# Fitting a nanobody to a charged, loop-rich crystallin surface

A surface that mixes acidic, basic and nonpolar side chains poses a chemical problem: a binder must cover the nonpolar parts without stranding a charge or placing it beside its like. Such a site, built mostly from loops, occurs on a beta/gamma crystallin 'Greek key' domain-containing protein from the coral Pocillopora. The sequence used here may be one domain of that protein, and the binder is a nanobody (VHH). All structures and binding outcomes below come from computation rather than measurement.

Target sequence: MPRALLNCGTSMADLAVSLHQEEEYQPPNGQLVKDDTPDLAAINLPIGARSIKVGRAAGGWKVFSKVNYQGNTGTVEQGKNYPNPKEMGLERDQAVMSLKRHGS

Starting nanobody: QVQLQESGGGLVQPGGSLRLSCTASESISGIGLMGWYRQISGKERELVARIITGNGNTDYSDSVKGRFTITRDNTKNTVYLQMNSLKRGDTAVYYCNADQVSDGRFSRIWGQGTQVTVSS

Predicted structure:
């Protein structure tokens, strides 16, 4: 959705997933994505995300421990924050390497 | 697991230069992120410089911008930190770091550290 179609009171972060390299949402400036993302390295996250915040209007997502929607998977819900991979349904020593919306 | 071997530390006067090297035991193009952290006595380890080994993109802490340069040589599996215009406040143990996701698993790997001392 183009930025011009956002209505009042909805920020870009509300529509997106914020990807954080470290656990506990560090660094605090997460990388925002709004679309299916098959390879986090292509958006300057070469070792993926170990915590995420799901915007309150971002919908639900599947997260994957490998690129191209491969590996272990977890399901994350809009409006929730996930401080480590285990909370997302992955193993604690994994990272999100790809993610896509539910039903994609 | 990748192993990191550091070299190049030492004693230098203020205003001087040193070059640190960090050689990985496997191809650095497959590692993801490499870089340098430092630990000033009595403080937590802090980022100095990082490089994305696949595309060469770099990031620097504000305290070293314009003075330090991180580079890579994929053919030698080595990352370099050129440190110019050194100050007494740069005195620290410098650690090479590699962050890697392999077979879906994250690992953070550290070298043993090399002392840099800036003193007259």
């Amino acid at each position: 959705m183009p930025r011009a179609l956002l209505n009042c009171g909805t920020s870009m972060a509300d529509l997106a997933v914020s990807l954080h390299q470290e656990e506990e949402y560090q660094p605090p400036n997460g990388q925002l994505v709004k679309d299916d993302t098959p390879d986090l390295a292509a958006i300057n996250l070469p070792i993926g995300a170990r915590s995420i915040k799901v915007g309150r209007a971002a919908g639900g997502w599947k997260v994957f421990s490998k690129v191209n929607y491969q590996g272990n998977t977890g399901t994350v819900e809009q409006g929730k924050n996930y401080p480590n991979p285990k909370e997302m349904g992955l193993e604690r020593d994994q990272a999100v390497m790809s993610l896509k919306r539910h039903g994609s | 697991q990748v192993q990191l071997q550091e070299s190049g530390g030492g004693l230098v006067q203020p205003g001087g230069s040193l070059r640190l090297s960090c050689t990985a035991s496997e191809s650095i193009s497959g590692i993801g992120l490499m870089g340098w952290y430092r630990q000033i006595s009595g403080k937590e380890r802090e980022l100095v410089a990082r490089i994305i080994t696949g595309n060469g993109n770099t990031d620097y802490s504000d305290s070293v911008k314009g003075r330090f340069t991180i580079t890579r040589d994929n053919t030698k599996n080595t990352v370099y930190l050129q440190m110019n215009s050194l100050k007494r406040g740069d005195t620290a143990v410098y650690y090479c770091n590699a962050d890697q996701v392999s077979d879906g698993r994250f690992s953070r790997i550290w070298g043993q550290g090399t002392q840099v001392t800036v003193s007259s």

Numbering runs sequentially along each chain and follows no antibody scheme. At the start, nanobody L33 in CDR1 and D99 and V101 in CDR3 lie against target I47, while I52 and N57 in CDR2 meet target N44. CDR3 also supplies F106, beside target R50, and salt bridges from D103, R105 and R108. All substitutions are in the nanobody, and each mutant is built from and compared with the best design so far.

## 1. G104Y

Replacing G104 in CDR3 with tyrosine makes predicted affinity much lower. The glycine only grazes target S65, K66, D93 and Q94, which might suggest room to fill, yet the mutant cannot be placed reliably on the target. The ring may be too bulky, or the loop may need backbone angles that glycine adopts most easily. G104 stays.

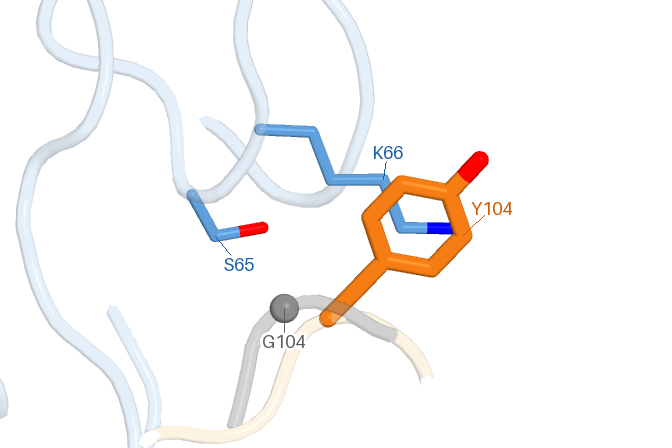
G104Y laid onto the earlier design's pose near target S65 and K66, with the old side chain gray, the new one orange and target residues blue. Here and below, any dashes link polar atoms that lie close in one sampled model; the text goes by what most predictions agree on, which may be fewer bonds.

## 2. D99M

With D99M, also in CDR3, the modelled interface improves. The aspartate lies against target I47 and close to target E22, putting a negative charge beside both a hydrocarbon side chain and another acid. Methionine keeps the I47 contact and removes the like-charge pairing. Relief of repulsion and a better nonpolar match probably both contribute. This mutant becomes the best design so far.

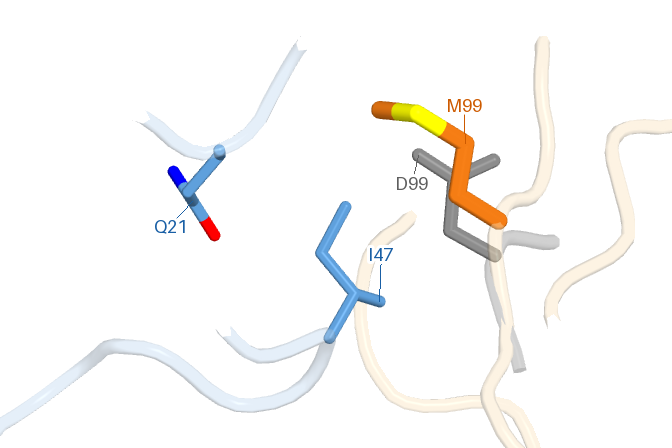
D99M with target Q21 and I47.

## 3. R108Y

The CDR3 substitution R108Y causes the modelled interface to deteriorate sharply. R108 forms a salt bridge with target E22, and without it no dependable binding arrangement emerges. Tyrosine can donate a hydrogen bond but has no positive charge, so the result suggests that E22 needs a basic partner. Arginine is retained.

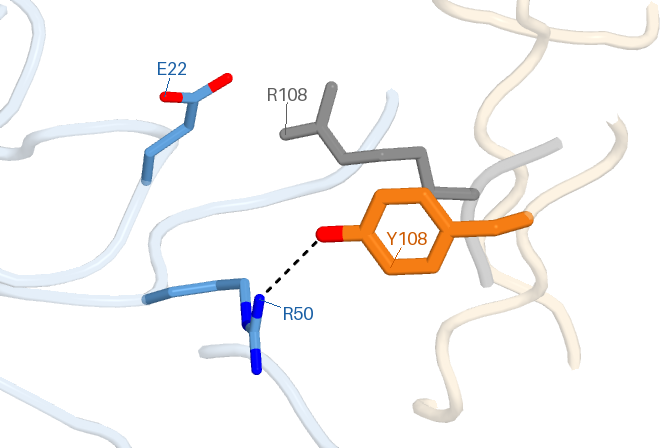
R108Y with target E22 and R50.

## 4. M99I and D103N

Combining M99I and D103N in CDR3 gives far lower predicted affinity. In the parent, M99 rests against target I47 and D103 pairs with target K66; the mutant's position on the target is uncertain. Asparagine gives up the charge needed for that salt bridge, while isoleucine puts a branch next to the backbone where methionine is slender. Either could be responsible, and neither is kept.

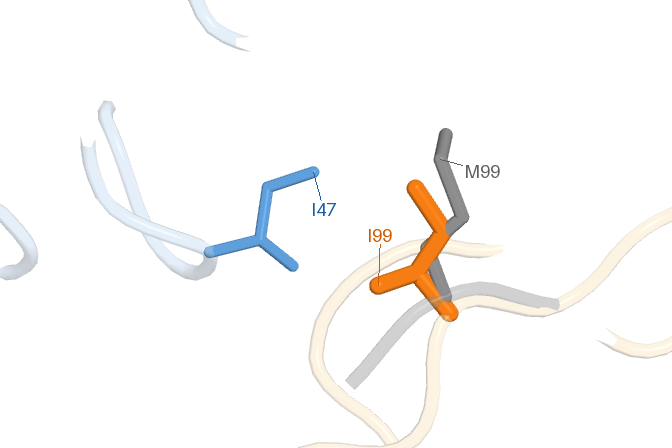
M99I laid onto the earlier design's pose beside target I47.

## 5. I52L and G104L

When leucine replaces both I52 in CDR2 and G104 in CDR3, the modelled interface deteriorates severely. I52 normally contacts target N44 and P46, and G104 skims the target's S65, K66 and D93 to A95. The mutant yields no trustworthy complex to inspect. Trouble at position 104 would agree with mutant 1, but this pair cannot separate the two effects. Both are dropped.

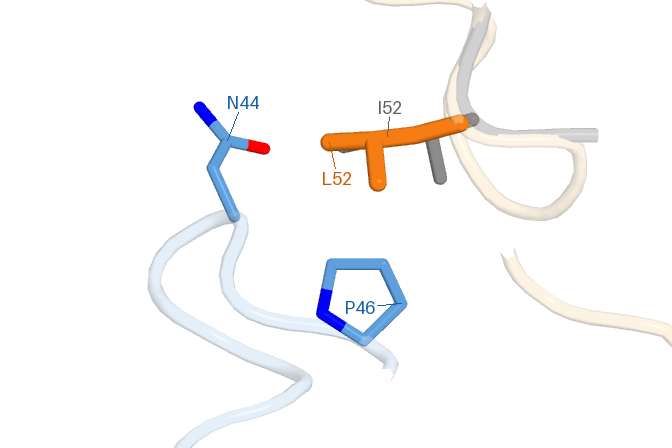
I52L laid onto the earlier design's pose beside target N44 and P46.

## 6. L33T

Predicted affinity is lower with L33T in CDR1. Leucine sits firmly against target I47, whereas the shorter, more polar threonine only brushes target Q21, P46 and I47. Nanobody F106 gains a contact with target Q94, evidently too little to compensate. The likely lesson is that position 33 needs enough hydrocarbon to reach I47, and L33 remains.

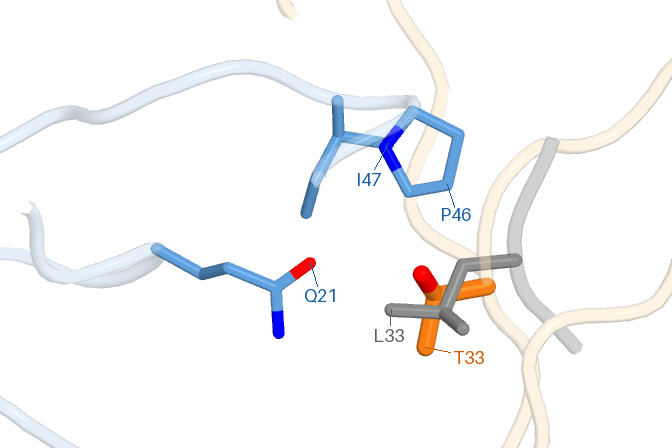
L33T with target Q21, P46 and I47.

## 7. T53I

Changing T53 in CDR2 to isoleucine makes predicted affinity higher. Neither residue makes a persistent contact with the target, so the contacts do not explain the gain. An indirect effect on the loop that carries neighboring I52 is possible but unproven. The best design so far now contains D99M and T53I.

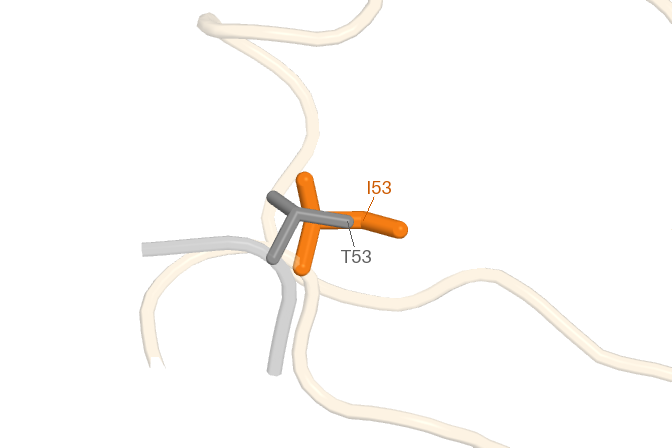
T53I, with no target residue close enough to be drawn.

## 8. G104Y

G104Y is tested again, now alongside M99 and I53, and the modelled interface deteriorates. This time the complex can be examined. Where glycine makes only glancing contact, tyrosine lies against target K66, V67 and M97, and nanobody F106 gains contacts with target I47 and A95.

The losses occur elsewhere. Nanobody Y37, a framework residue, loses its hydrogen bond to target E22, nanobody R50 leaves target P27, and nanobody I52 leaves target N44. The ring appears to gain its local contacts by shifting how the whole nanobody sits. Glycine is kept.

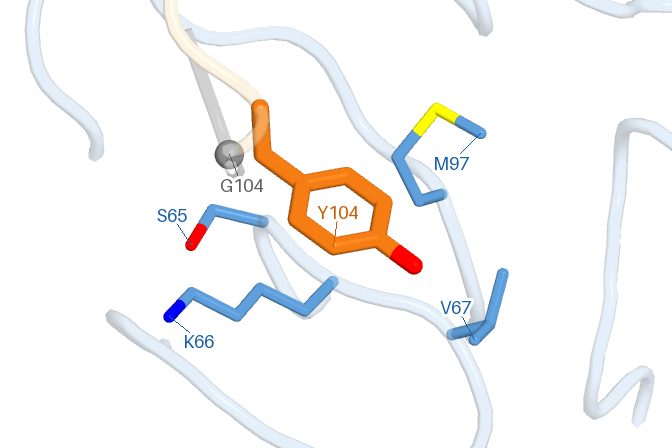
G104Y with target S65, K66, V67 and M97.

## 9. G104P

Proline at the same CDR3 position, G104P, lowers predicted affinity greatly. The light contacts of glycine with target S65, K66, D93 and Q94 give way to a complex with no well-defined arrangement. Proline restricts the backbone and removes its amide hydrogen. Together with the tyrosine results, this suggests that the loop relies on glycine's flexibility, its small size or both. The substitution is discarded.

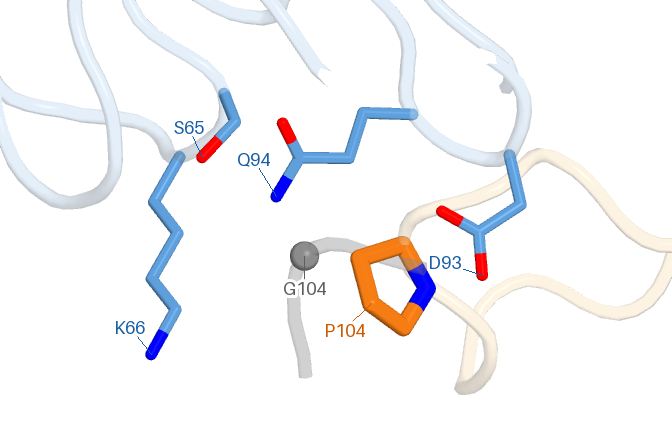
G104P laid onto the earlier design's pose near target S65, K66, D93 and Q94.

## 10. F106W

Enlarging F106 in CDR3 to tryptophan makes the modelled interface much worse. Phenylalanine lies against target R50, and its backbone forms a hydrogen bond with the backbone of target D93. Tryptophan preserves both and also reaches target Q94. However, nanobody Y37 loses its hydrogen bond to target E22, and nanobody R50 loses contact with target P27. The larger ring may unseat that part of the interface, so F106 stays.

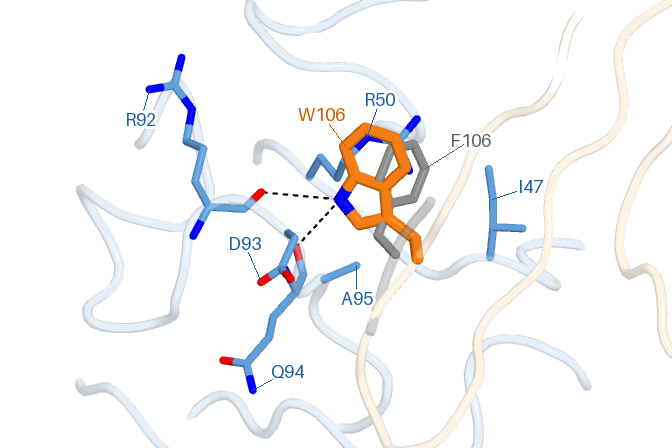
F106W with target I47, R50, R92, D93, Q94 and A95.

## 11. I52L

On its own, the CDR2 substitution I52L gives lower predicted affinity. Both isomers contact target N44 and P46, so the contacts offer no explanation. Moving the branch one carbon outward may simply fit this surface less well. The loss is smaller than in mutant 5, which hints that G104L contributes there, although the backgrounds differ. Isoleucine remains.

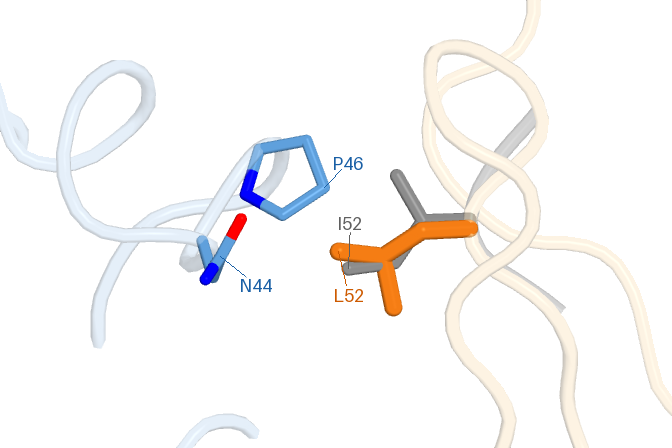
I52L with target N44 and P46.

## 12. L33N and G104S

With L33N in CDR1 and G104S in CDR3, the modelled interface deteriorates markedly. L33 covers target P46 and I47 in the current parent, but asparagine hardly reaches I47. Serine makes firmer contact with target K66 than glycine does, and nanobody F106 gains target I47 and A95.

As in mutant 8, nanobody Y37, R50 and I52 lose their respective contacts with target E22, P27 and N44. The repeated pattern suggests that even a small side chain at 104 disturbs the fit, but the weakened contact at 33 prevents assigning the loss to serine alone. Neither substitution is kept.

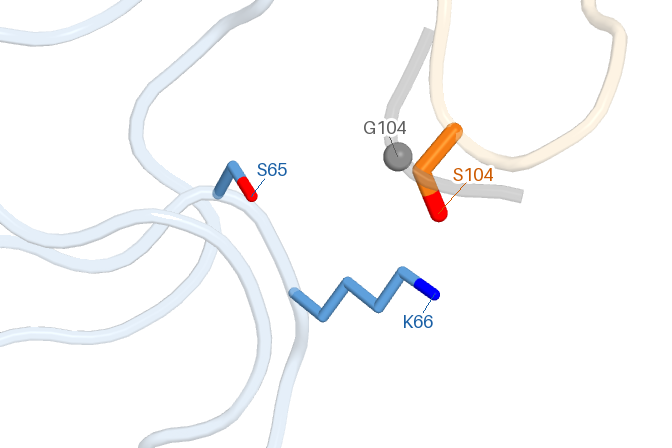
G104S with target S65 and K66.

## 13. I52E

Predicted affinity falls when I52E introduces an acid into CDR2. Glutamate keeps the contact with target P46 but loses the one with N44, and nanobody N57 also loses its hydrogen bond to N44. The carboxylate gains no salt bridge in return. Since leucine also does worse here, the position seems to favor isoleucine's particular shape as well as its nonpolar character. I52 is retained.

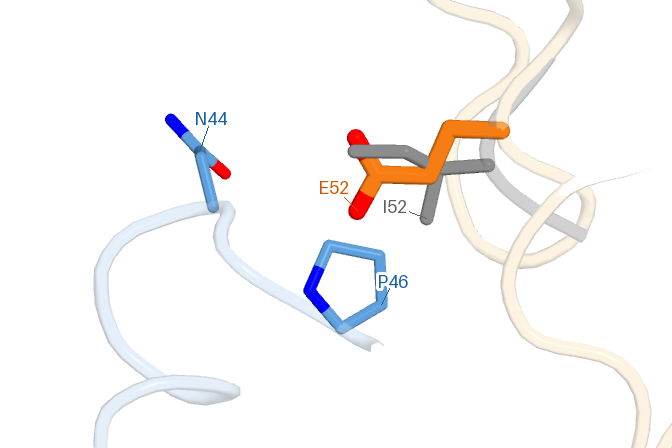
I52E with target N44 and P46.

## 14. G104P and R105H

The adjacent CDR3 substitutions G104P and R105H leave predicted affinity far lower. In the parent, R105 forms salt bridges with target E91 and D93, next to the lightly touching G104. The mutant has no reliable placement. Histidine is shorter and mostly neutral, so it is unlikely to replace those bridges. However, G104P alone causes a similar collapse, which leaves the effect of R105H unknown. Both are set aside.

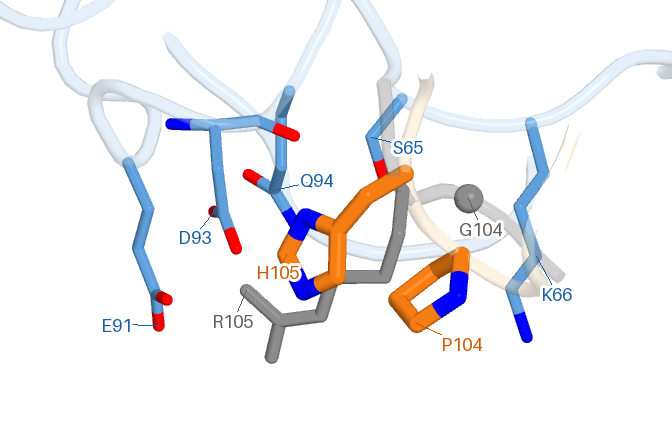
R105H and G104P laid onto the earlier design's pose near target S65, K66, E91, D93 and Q94.

## 15. F106N

The modelled interface deteriorates steeply with F106N in CDR3. Asparagine trades the ring's contact with target R50 for a hydrogen bond. It keeps the backbone bond to target D93, adds another hydrogen bond to that backbone, and lies against D93 and Q94. Yet nanobody Y37 and R50 again lose their contacts with target E22 and P27. New polar bonds must repay the cost of shedding water, and these apparently cannot replace a well-fitted ring. Phenylalanine stays.

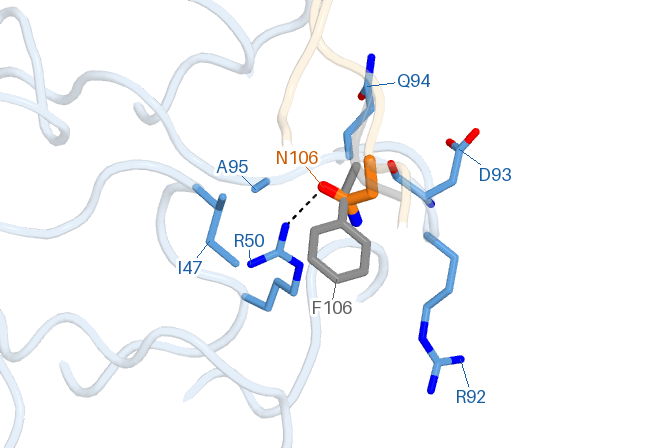
F106N with target I47, R50, R92, D93, Q94 and A95.

## 16. N57I and Q100W

Pairing N57I in CDR2 with Q100W in CDR3 makes predicted affinity higher. Isoleucine gives up the hydrogen bond from N57 to target N44 and only grazes that residue. Tryptophan, like the glutamine before it, has just a slight contact with target I47. Elsewhere, nanobody F106 now rests against I47, which may reflect a favorable adjustment of CDR3. The contacts explain the gain only weakly, and neither substitution can be credited alone. Both enter the best design so far.

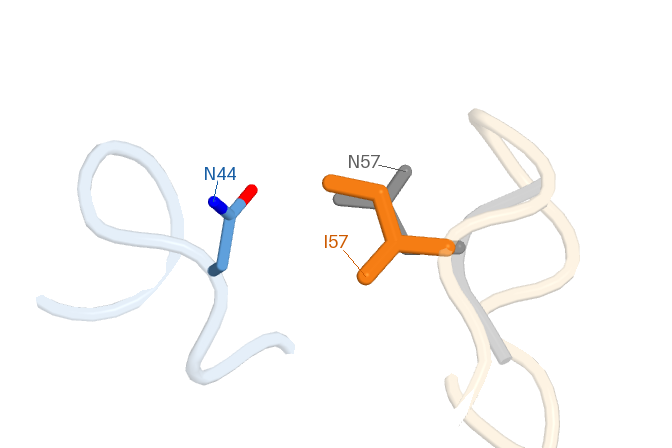
N57I beside target N44.

## 17. F106D

Aspartate in place of CDR3 residue F106 makes predicted affinity much lower. D106 forms a salt bridge with target R50 and keeps the backbone bond to target D93, but the ring's packing against target I47 and R50 disappears. Nanobody R108 now lies near the like charge of target R50. Nanobody Y37 loses both its hydrogen bond and its packing with target E22, and nanobody R50 leaves target P27.

Larger, polar and charged replacements thus all disrupt the same neighboring contacts, suggesting that phenylalanine's size and shape help seat the nanobody. F106 is kept.

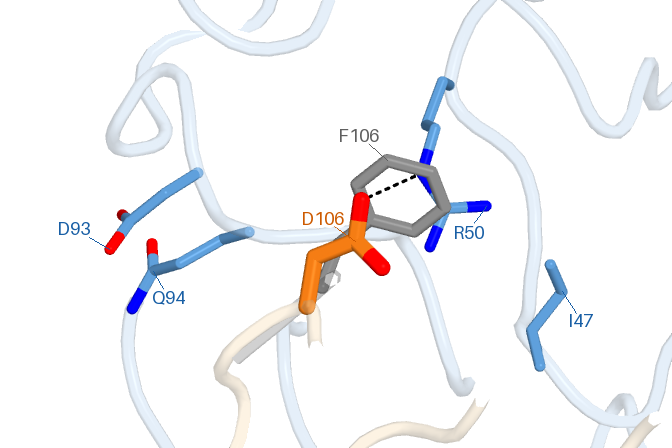
F106D with target I47, R50, D93 and Q94.

## What the target favors

The best design overall is mutant 16, which carries T53I, N57I, D99M and Q100W. Its predicted affinity is far higher than that of the starting nanobody, and its interface is modelled with confidence.

Final nanobody: QVQLQESGGGLVQPGGSLRLSCTASESISGIGLMGWYRQISGKERELVARIIIGNGITDYSDSVKGRFTITRDNTKNTVYLQMNSLKRGDTAVYYCNAMWVSDGRFSRIWGQGTQVTVSS

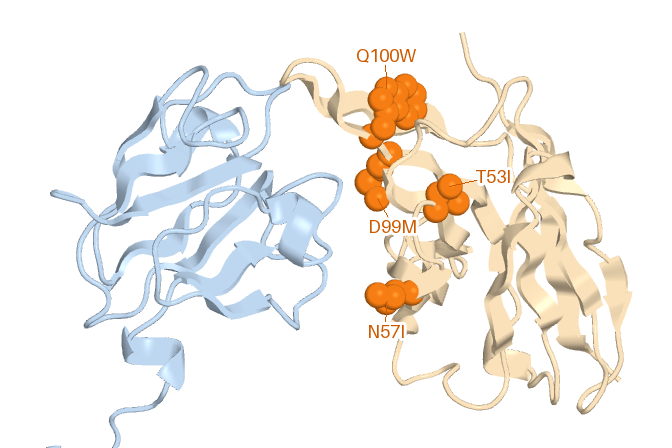
The whole final complex, with the target pale blue, the nanobody pale orange and side chains that differ from the start as orange spheres.

The predictions favor nonpolar coverage of target I47, provided by nanobody L33, M99, V101 and F106, with V101 also reaching target M97. Leucine does better than threonine at 33, and methionine does better at 99 than an acid close to target E22. Isoleucine is preferred at 52, against target N44 and P46, while nanobody N55 supplies a hydrogen bond to N44 in the final model. The isoleucine at 53 helps for reasons the contacts do not reveal, and I57 and W100 are supported only as a pair.

Around this core, the models pair nanobody R108 with target E22, D103 with target K66, and R105 with target D93. Only the charge at 108 is tested alone, so its support is the strongest. Nanobody Y37 also binds target E22 in the model, and nanobody L47 and R50 rest against target P27.

Above all, the predictions favor keeping glycine at 104 and phenylalanine at 106. They disfavor an acid at 52 or 99, a short polar residue at 33, and any new hydrogen bond, salt bridge or bulky contact that comes at the expense of the nanobody's hold on target E22 and P27.